# Mutating a minibinder against a bacterial Fic family protein

The target is a Fic family protein from bacteria.

Target sequence: MNDQPWSHLITLNSVVDMHRESIARFGGDPFPEPVPGCVESSLGAAWNAELYAAKPGSVPGLCFAGCLLFYLIRNHCFVDGNKRAAWAASMEVLRTLGLTVHASDHEAEEFCLDVITGRASVHTGIDVCLWLAPRLLGLPDRR

Starting minibinder: KEELAKKIVRIFLTLASIFNNQPNAEELLSGILDQMKEILKEVLEESEIPDDTPEVVEEIKAAIEVVKEIKEVINSAGDDPEKIKEGLKEILEN

Modelled complex:
Amino acid sequence: MNDQPWSHLITLNSVVDMHRESIARFGGDPFPEPVPGCVESSLGAAWNAELYAAKPGSVPGLCFAGCLLFYLIRNHCFVDGNKRAAWAASMEVLRTLGLTVHASDHEAEEFCLDVITGRASVHTGIDVCLWLAPRLLGLPDRR
Amino acid sequence: KEELAKKIVRIFLTLASIFNNQPNAEELLSGILDQMKEILKEVLEESEIPDDTPEVVEEIKAAIEVVKEIKEVINSAGDDPEKIKEGLKEILEN
Repeated sequence: MNDQPWSHLITLNSVVDMHRESIARFGGDPFPEPVPGCVESSLGAAWNAELYAAKPGSVPGLCFAGCLLFYLIRNHCFVDGNKRAAWAASMEVLRTLGLTVHASDHEAEEFCLDVITGRASVHTGIDVCLWLAPRLLGLPDRR
Repeated sequence: KEELAKKIVRIFLTLASIFNNQPNAEELLSGILDQMKEILKEVLEESEIPDDTPEVVEEIKAAIEVVKEIKEVINSAGDDPEKIKEGLKEILEN
């Protein structure tokens, strides 16, 4: 599956590895394995949204990053750590695009909870893109 | 690497495409601009105290100016998405 159209931004194996690392670091149930096909379906759905939004001069992959966060949380591919895996995957896509998100850990956690519940008008992957957009600063790393 | 100001313009080209057919697109874009401006000002305030380099400070200031230019494009274009896209492309080329 490494030759999918989104593979230059993130791979299925990377998402699974991020989840595994998150569980090892912060706890949670590492088993059973992810629901078969769930992560790949989430990646595919996010890429379909990207293709719909793509225009010359735009940021290729930005819509994908937001919709990937949404689908990974909502599709619940893992027993535990869905929010953490979804956040990590979205941030890896943005990092590859040269973008960073200006948000505290608390703001990120609260937003991921809003994605789960549909609160704060987060009903679609585009709503995730709306939340991310003003926070995409792309600043150089501080020392 | 692409400067923060140029990335902001390209982000708004993407957003304009996403909201092209939505009736409140101008309001949504303007709201995002206002939020981004406030975040950039907060980051600038933090970065002017002792740990930031002059290059980072100047990049943030340039980004704030681009946000103002984008808002002028949206205000001038009204609800014409093609005028928004043209204005954004013009900013990107400068």

None of these binders has been made or tested, and every structure and binding effect described here is a computed prediction.

## Trial 1: I32V

Does I32V improve predicted binding to the target?

Prediction: Yes. In the binder's second helix, I32 rests against the target's A133 and P134. Valine, one carbon smaller, keeps only P134, while the binder's I11 picks up A133. The trimmed side chain may let the helices settle more comfortably on this patch. I32V is carried forward.

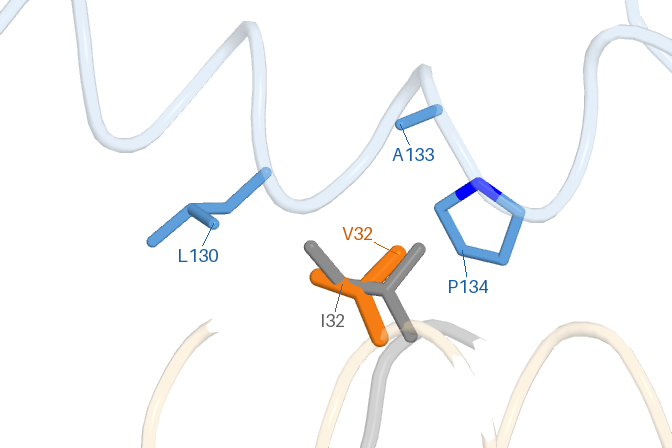
I32V near the target's L130, A133 and P134, with the old side chain gray, the new one orange and target residues blue. Throughout, dashed lines are the polar contacts of just the one model drawn; the text follows the consensus of the predictions, so the two can differ.

## Trial 2: M36F

Claim: the M36F variant and the best design so far are expected to bind about equally. True or false?

Prediction: False; the variant binds far worse. M36, in helix 2, touches the target's P134, and phenylalanine adds A133. However, the binder's S17 loses its hydrogen bond to the target's A53 backbone, and its I60 leaves the target's L139. A rigid ring probably fits less well here than flexible methionine.

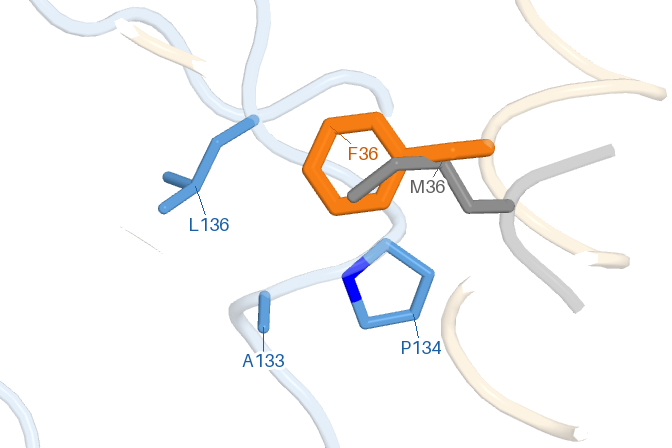
M36F beside the target's A133, P134 and L136.

## Trial 3: I11W+V32W+M36W+S47W

Is the I11W+V32W+M36W+S47W variant predicted to bind worse than the best design so far?

Prediction: Yes, far worse, and the binder can no longer be placed reliably. Beforehand, I11 in helix 1 meets the target's L62, A133 and L136, V32 and M36 meet its P134, and the loop residue S47 grazes its R142. Three tryptophans plausibly overcrowd the hydrophobic core of the interface, though no single mutation can be blamed.

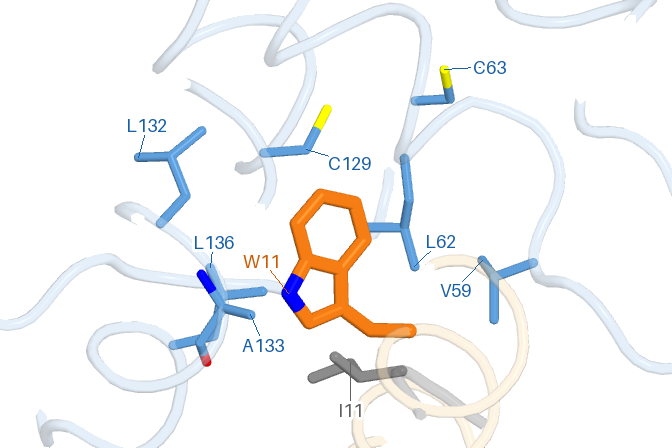
I11W among the target's L62, C129, A133 and L136.

## Trial 4: Q35D

True or false: Q35D strengthens predicted binding.

Prediction: False; binding gets much weaker. Q35, in helix 2, lies against the target's P134, whereas the aspartate variant has no dependable binding arrangement. Aspartate may be too short to cover the proline, and its charge would be costly to bury there.

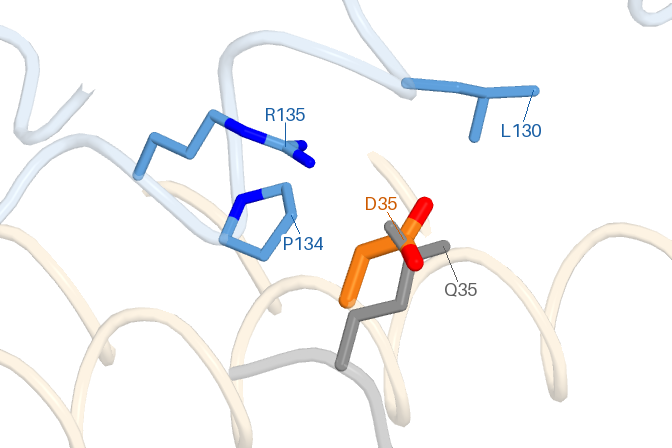
Q35D, overlaid on the earlier design's pose, near the target's L130, P134 and R135.

## Trial 5: Q35K

Say we engineer Q35K into the binder. Is a gain, a loss or no real change in binding expected?

Prediction: Gain. Lysine keeps glutamine's contact with the target's P134. It also brings a positive charge near the target's R135, and the binder's S17 loses its bond to the target's A53 backbone, so the contacts do not readily explain the gain. Given the aspartate result, a long side chain may matter more than charge pairing. Q35K is kept.

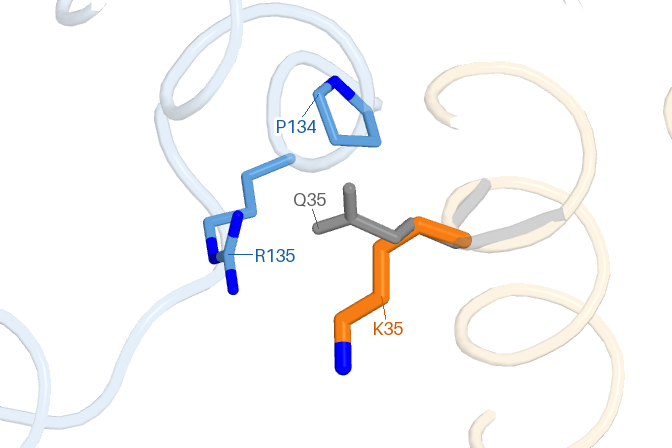
Q35K next to the target's P134 and R135.

## Trial 6: T14Y

Is the T14Y variant worth synthesizing if my goal is tighter binding?

Prediction: No, it probably binds far worse. T14, in helix 1, touches the target's S58 and L62 and hydrogen-bonds to its V59 backbone. Tyrosine still touches V59 and L62 and bonds to the target's E50 and C63 backbone, but gives up S58 and the original hydrogen bond. The new bonds apparently cannot replace threonine's close fit against this loop.

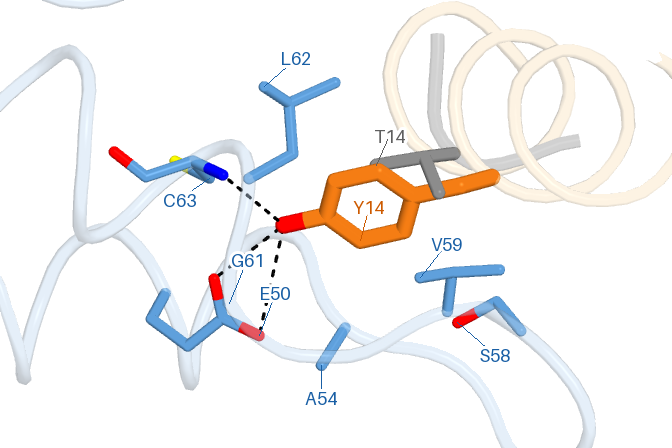
T14Y among the target's E50, S58, V59, L62 and C63.

## Trial 7: E59I

Does E59I improve predicted binding?

Prediction: No, it makes binding far worse, leaving the binder's placement uncertain. E59, in helix 3, has no lasting contact with the target, so no lost interaction explains this. Replacing a helix-friendly charged residue with a branched hydrophobic one might disturb the binder itself.

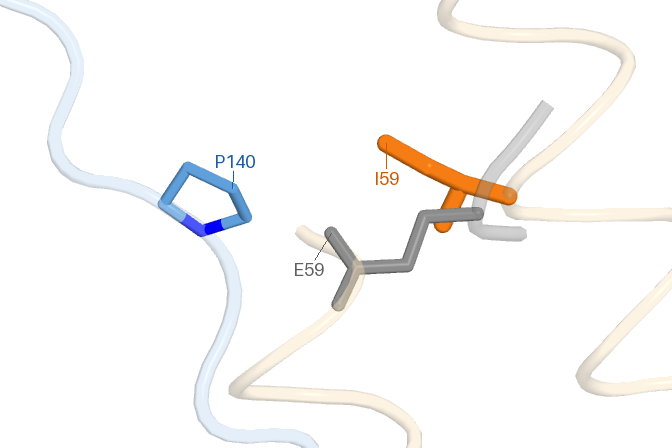
E59I, overlaid on the earlier design's pose, near the target's P140.

## Trial 8: E3P+K7L+E27K+L40Q

Claim: the E3P+K7L+E27K+L40Q variant and the best design so far should bind about equally. True or false?

Prediction: False; the variant binds better, in a shifted position. In helix 1, K7's hydrogen bond to the target's G98 backbone gives way to leucine's hydrophobic contacts with the target's L136 and L137. Position 3 makes no regular contact before or after. In helix 2, K27 now brushes the target's A120, S121, D127 and L130, where glutamate made no regular contact, and Q40 gives up leucine's contact with the target's L137.

Elsewhere, the binder's R10 gains the target's G57 and V59 and its I11 gains L137, while its L15 and F19 lose contacts. This trial cannot divide the credit, and all four mutations are carried forward.

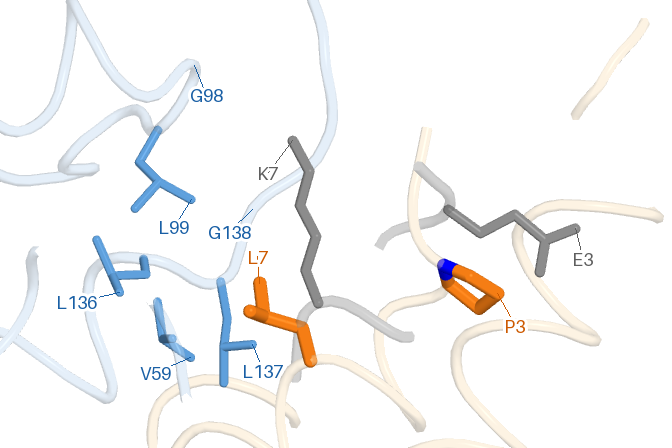
K7L and E3P, with the target's G98, L99, L136 and L137.

## Trial 9: L7I+I18L+P50I+D52N

Is the L7I+I18L+P50I+D52N variant expected to bind worse than the best design so far?

Prediction: No, it is about equivalent, although the binder moves. In helix 1, position 7 trades the target's L136 and L137 for L99, while position 18 keeps the target's I126 and adds A53 and C129. In the binder's loop, P50's contact and D52's salt bridge with the target's R142 both disappear. Gains and losses may cancel, and the mutations are not kept.

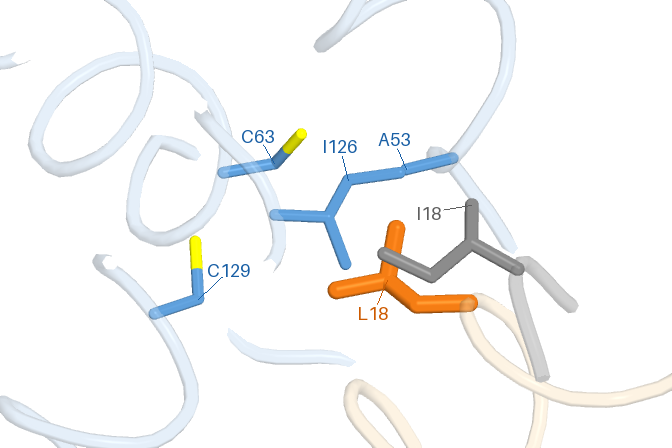
I18L among the target's A53, C63, I126 and C129.

## Trial 10: L4K

True or false: L4K strengthens predicted binding.

Prediction: False; binding gets much weaker. L4, at the start of helix 1, leans on the target's L137. Lysine instead hydrogen-bonds to the target's G138 backbone, and the binder's R10, N24 and V32 also lose contacts. An exposed hydrogen bond seems a poor substitute for two leucines shielding each other from water.

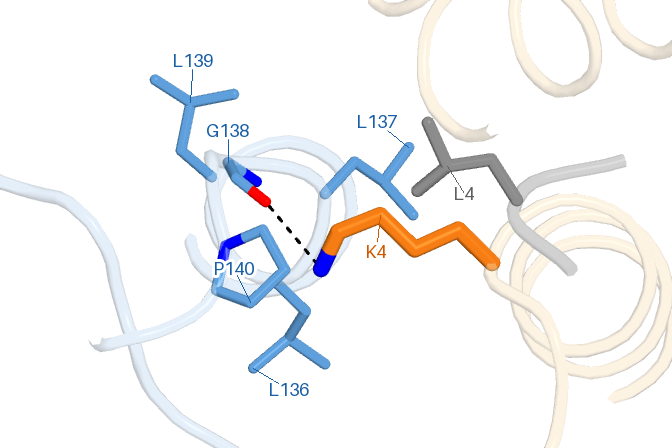
L4K beside the target's L137, G138 and L139.

## Trial 11: R10H

Say we introduce R10H. Should we expect a gain, a loss or no real change in binding?

Prediction: A large loss. R10, in helix 1, hydrogen-bonds to the backbone of the target's G57 and S58 and lies along G57 and V59. Histidine holds only G57. The binder repositions, and its L4, L7 and I8 all leave the target's L137. Arginine's reach and multiple hydrogen-bond donors probably help anchor the whole helix.

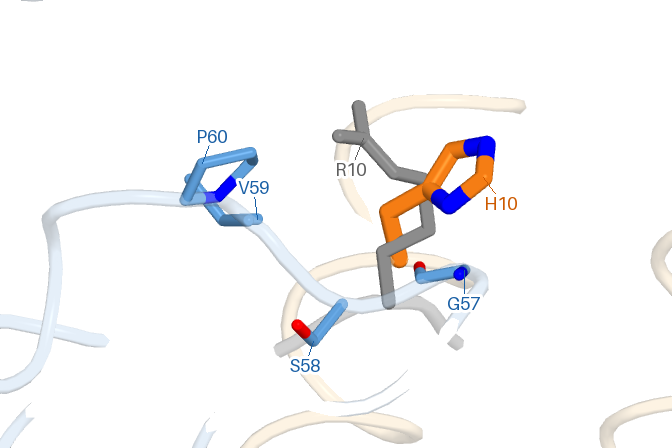
R10H at the target's G57, S58, V59 and P60.

## Trial 12: N24V

Is the N24V variant worth making for tighter binding?

Prediction: Probably not; binding looks unchanged. Asparagine and valine both touch the target's L130 from helix 2, suggesting that this contact does not need a polar group. The binder's F19 gains the target's I126, while its P50, D52 and T53 let go of the target's R142. N24 stays.

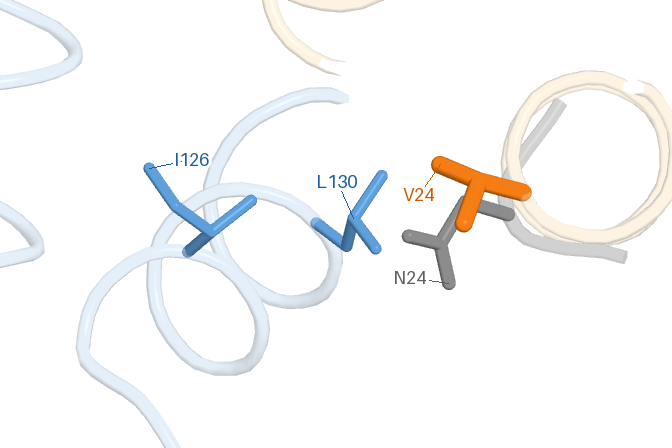
N24V near the target's I126 and L130.

## Trial 13: K27E

Does K27E improve predicted binding?

Prediction: No, it makes binding far worse. This reverses one mutation from trial 8, isolating its value in the current design. K27 only skims the target around D127, and glutamate loses even that. The binder shifts, with its L7 and I8 leaving the target's L137 and its R10 leaving V59. Attraction to the acidic D127 may have turned into repulsion, though such light contacts leave this uncertain.

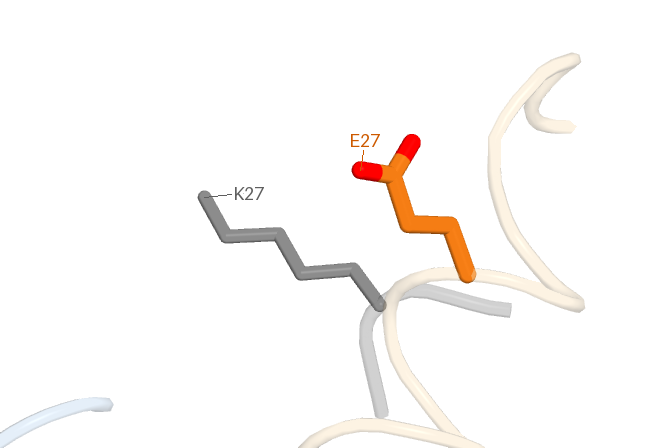
K27E, with the old binder overlaid on the new pose and no target residue close enough to draw.

## Trial 14: T53D

Claim: the T53D variant and the best design so far have about equal predicted binding. True or false?

Prediction: False; the variant binds worse. T53, in helix 3, hydrogen-bonds to the target's R142, but aspartate makes no lasting contact despite its complementary charge. That bond also vanishes with N24V at no net cost, so the accompanying shift may matter more: the binder's L7, I8 and I11 all come off the target's L137.

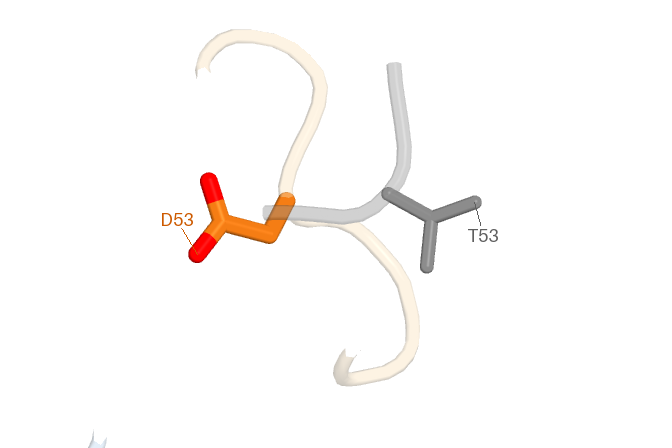
T53D, with the old binder overlaid on the new pose and no target residue within drawing range.

## Trial 15: R10Q

Is the R10Q variant predicted to bind worse than the best design so far?

Prediction: Yes, far worse. Glutamine only grazes the target's G57 and V59 and makes neither of arginine's backbone hydrogen bonds. As the binder moves, its L7 and I11 lose the target's L137 and its T14 loses L62. Together with R10H, this suggests that a shorter polar residue cannot grip this loop well enough.

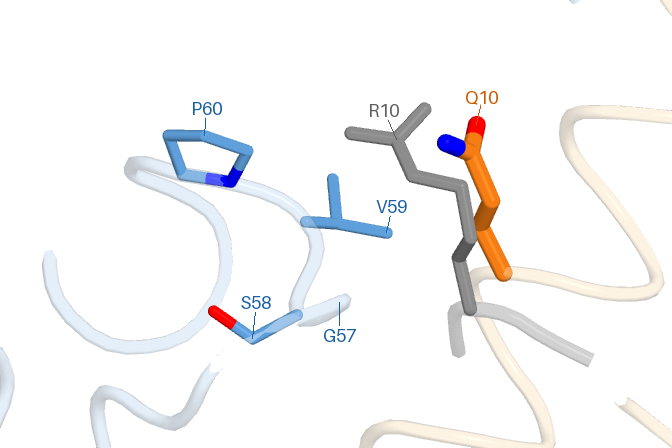
R10Q facing the target's G57, S58, V59 and P60.

## Trial 16: E46A

True or false: E46A strengthens predicted binding.

Prediction: False; binding is essentially unchanged. Alanine removes the salt bridge between this binder loop and the target's R142, while the binder's E42 gains a contact with the target's L139. The bridge probably contributes little, as is common for charge pairs exposed to water. E46 is retained.

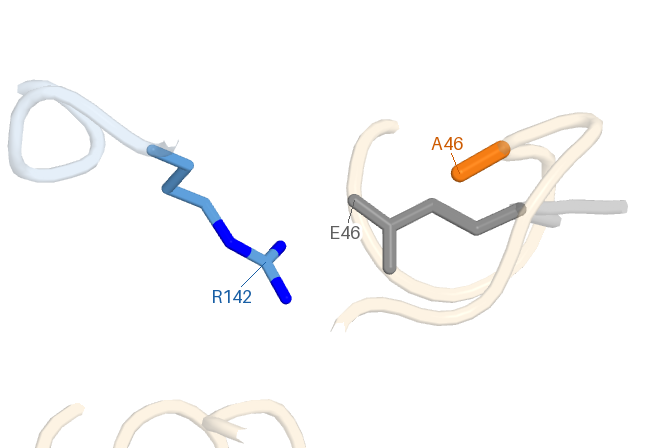
E46A near the target's R142.

## Trial 17: I39L

Say we swap in I39L. Is the expected result a gain, a loss or no real change in binding?

Prediction: No real change. I39, in helix 2, covers the target's L137, G138 and L139. Leucine keeps the last two, and the binder's M36 takes over L137, which may compensate. I39 stays.

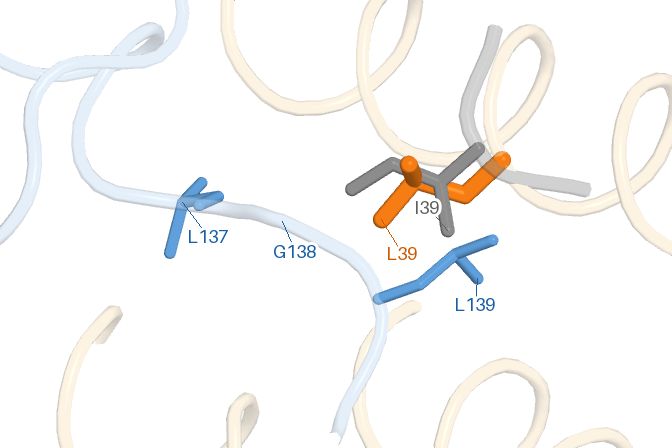
I39L along the target's L137, G138 and L139.

## Trial 18: L28F

Is the L28F variant worth synthesizing to get tighter binding?

Prediction: No, it probably binds far worse. L28, in helix 2, sits on the target's L130 and P134, and phenylalanine adds A133. Despite some gains elsewhere, the binder's N24 loses the target's L130, its V32 loses P134 and its T14 loses S58. As with M36F, the ring seems to reach A133 at the expense of the surrounding fit.

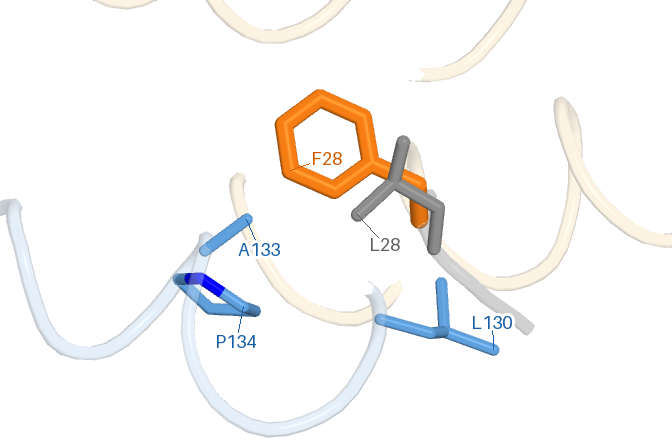
L28F against the target's L130, A133 and P134.

## The final design

The best design overall carries E3P+K7L+E27K+I32V+Q35K+L40Q. It is predicted to bind far better than the starting design, with a confidently modelled interface.

Final sequence: KEPLAKLIVRIFLTLASIFNNQPNAEKLLSGVLDKMKEIQKEVLEESEIPDDTPEVVEEIKAAIEVVKEIKEVINSAGDDPEKIKEGLKEILEN

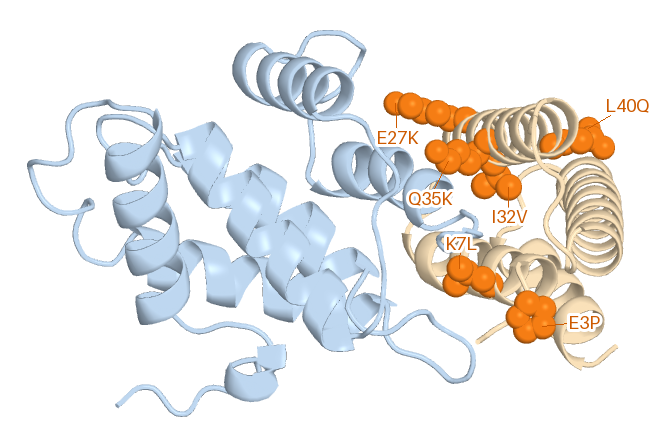
The whole final complex, with the target pale blue, the binder pale orange and side chains that differ from the start as orange spheres.

## What does this target want from a binder?

The predictions favor aliphatic side chains over the target's hydrophobic stretch from I126 to L139. The binder's L4, L7, I8, I11, V32 and I39 gather around the target's L137, while its L15, I18 and L28 cover the region from I126 to P134. Valine is preferred to isoleucine at binder position 32, and either isoleucine or leucine serves at 39.

At the target's G57–V59 loop, the predictions favor backbone hydrogen bonds from the binder's long R10 and compact T14. They also favor lysine at binder position 27, near the target's D127, and at 35, where it finally lies over the target's P134 and L137 and bonds to its H102 backbone. Salt bridges to the target's R142 appear less important.

The changes to avoid in the binder, as modelled, are aromatic rings at 14, 28 or 36, several tryptophans at once, lysine at 4, shorter polar residues at 10, acidic residues at 27, 35 or 53, and isoleucine at 59. On this surface, an added contact seems worth little if it disturbs the fit around it.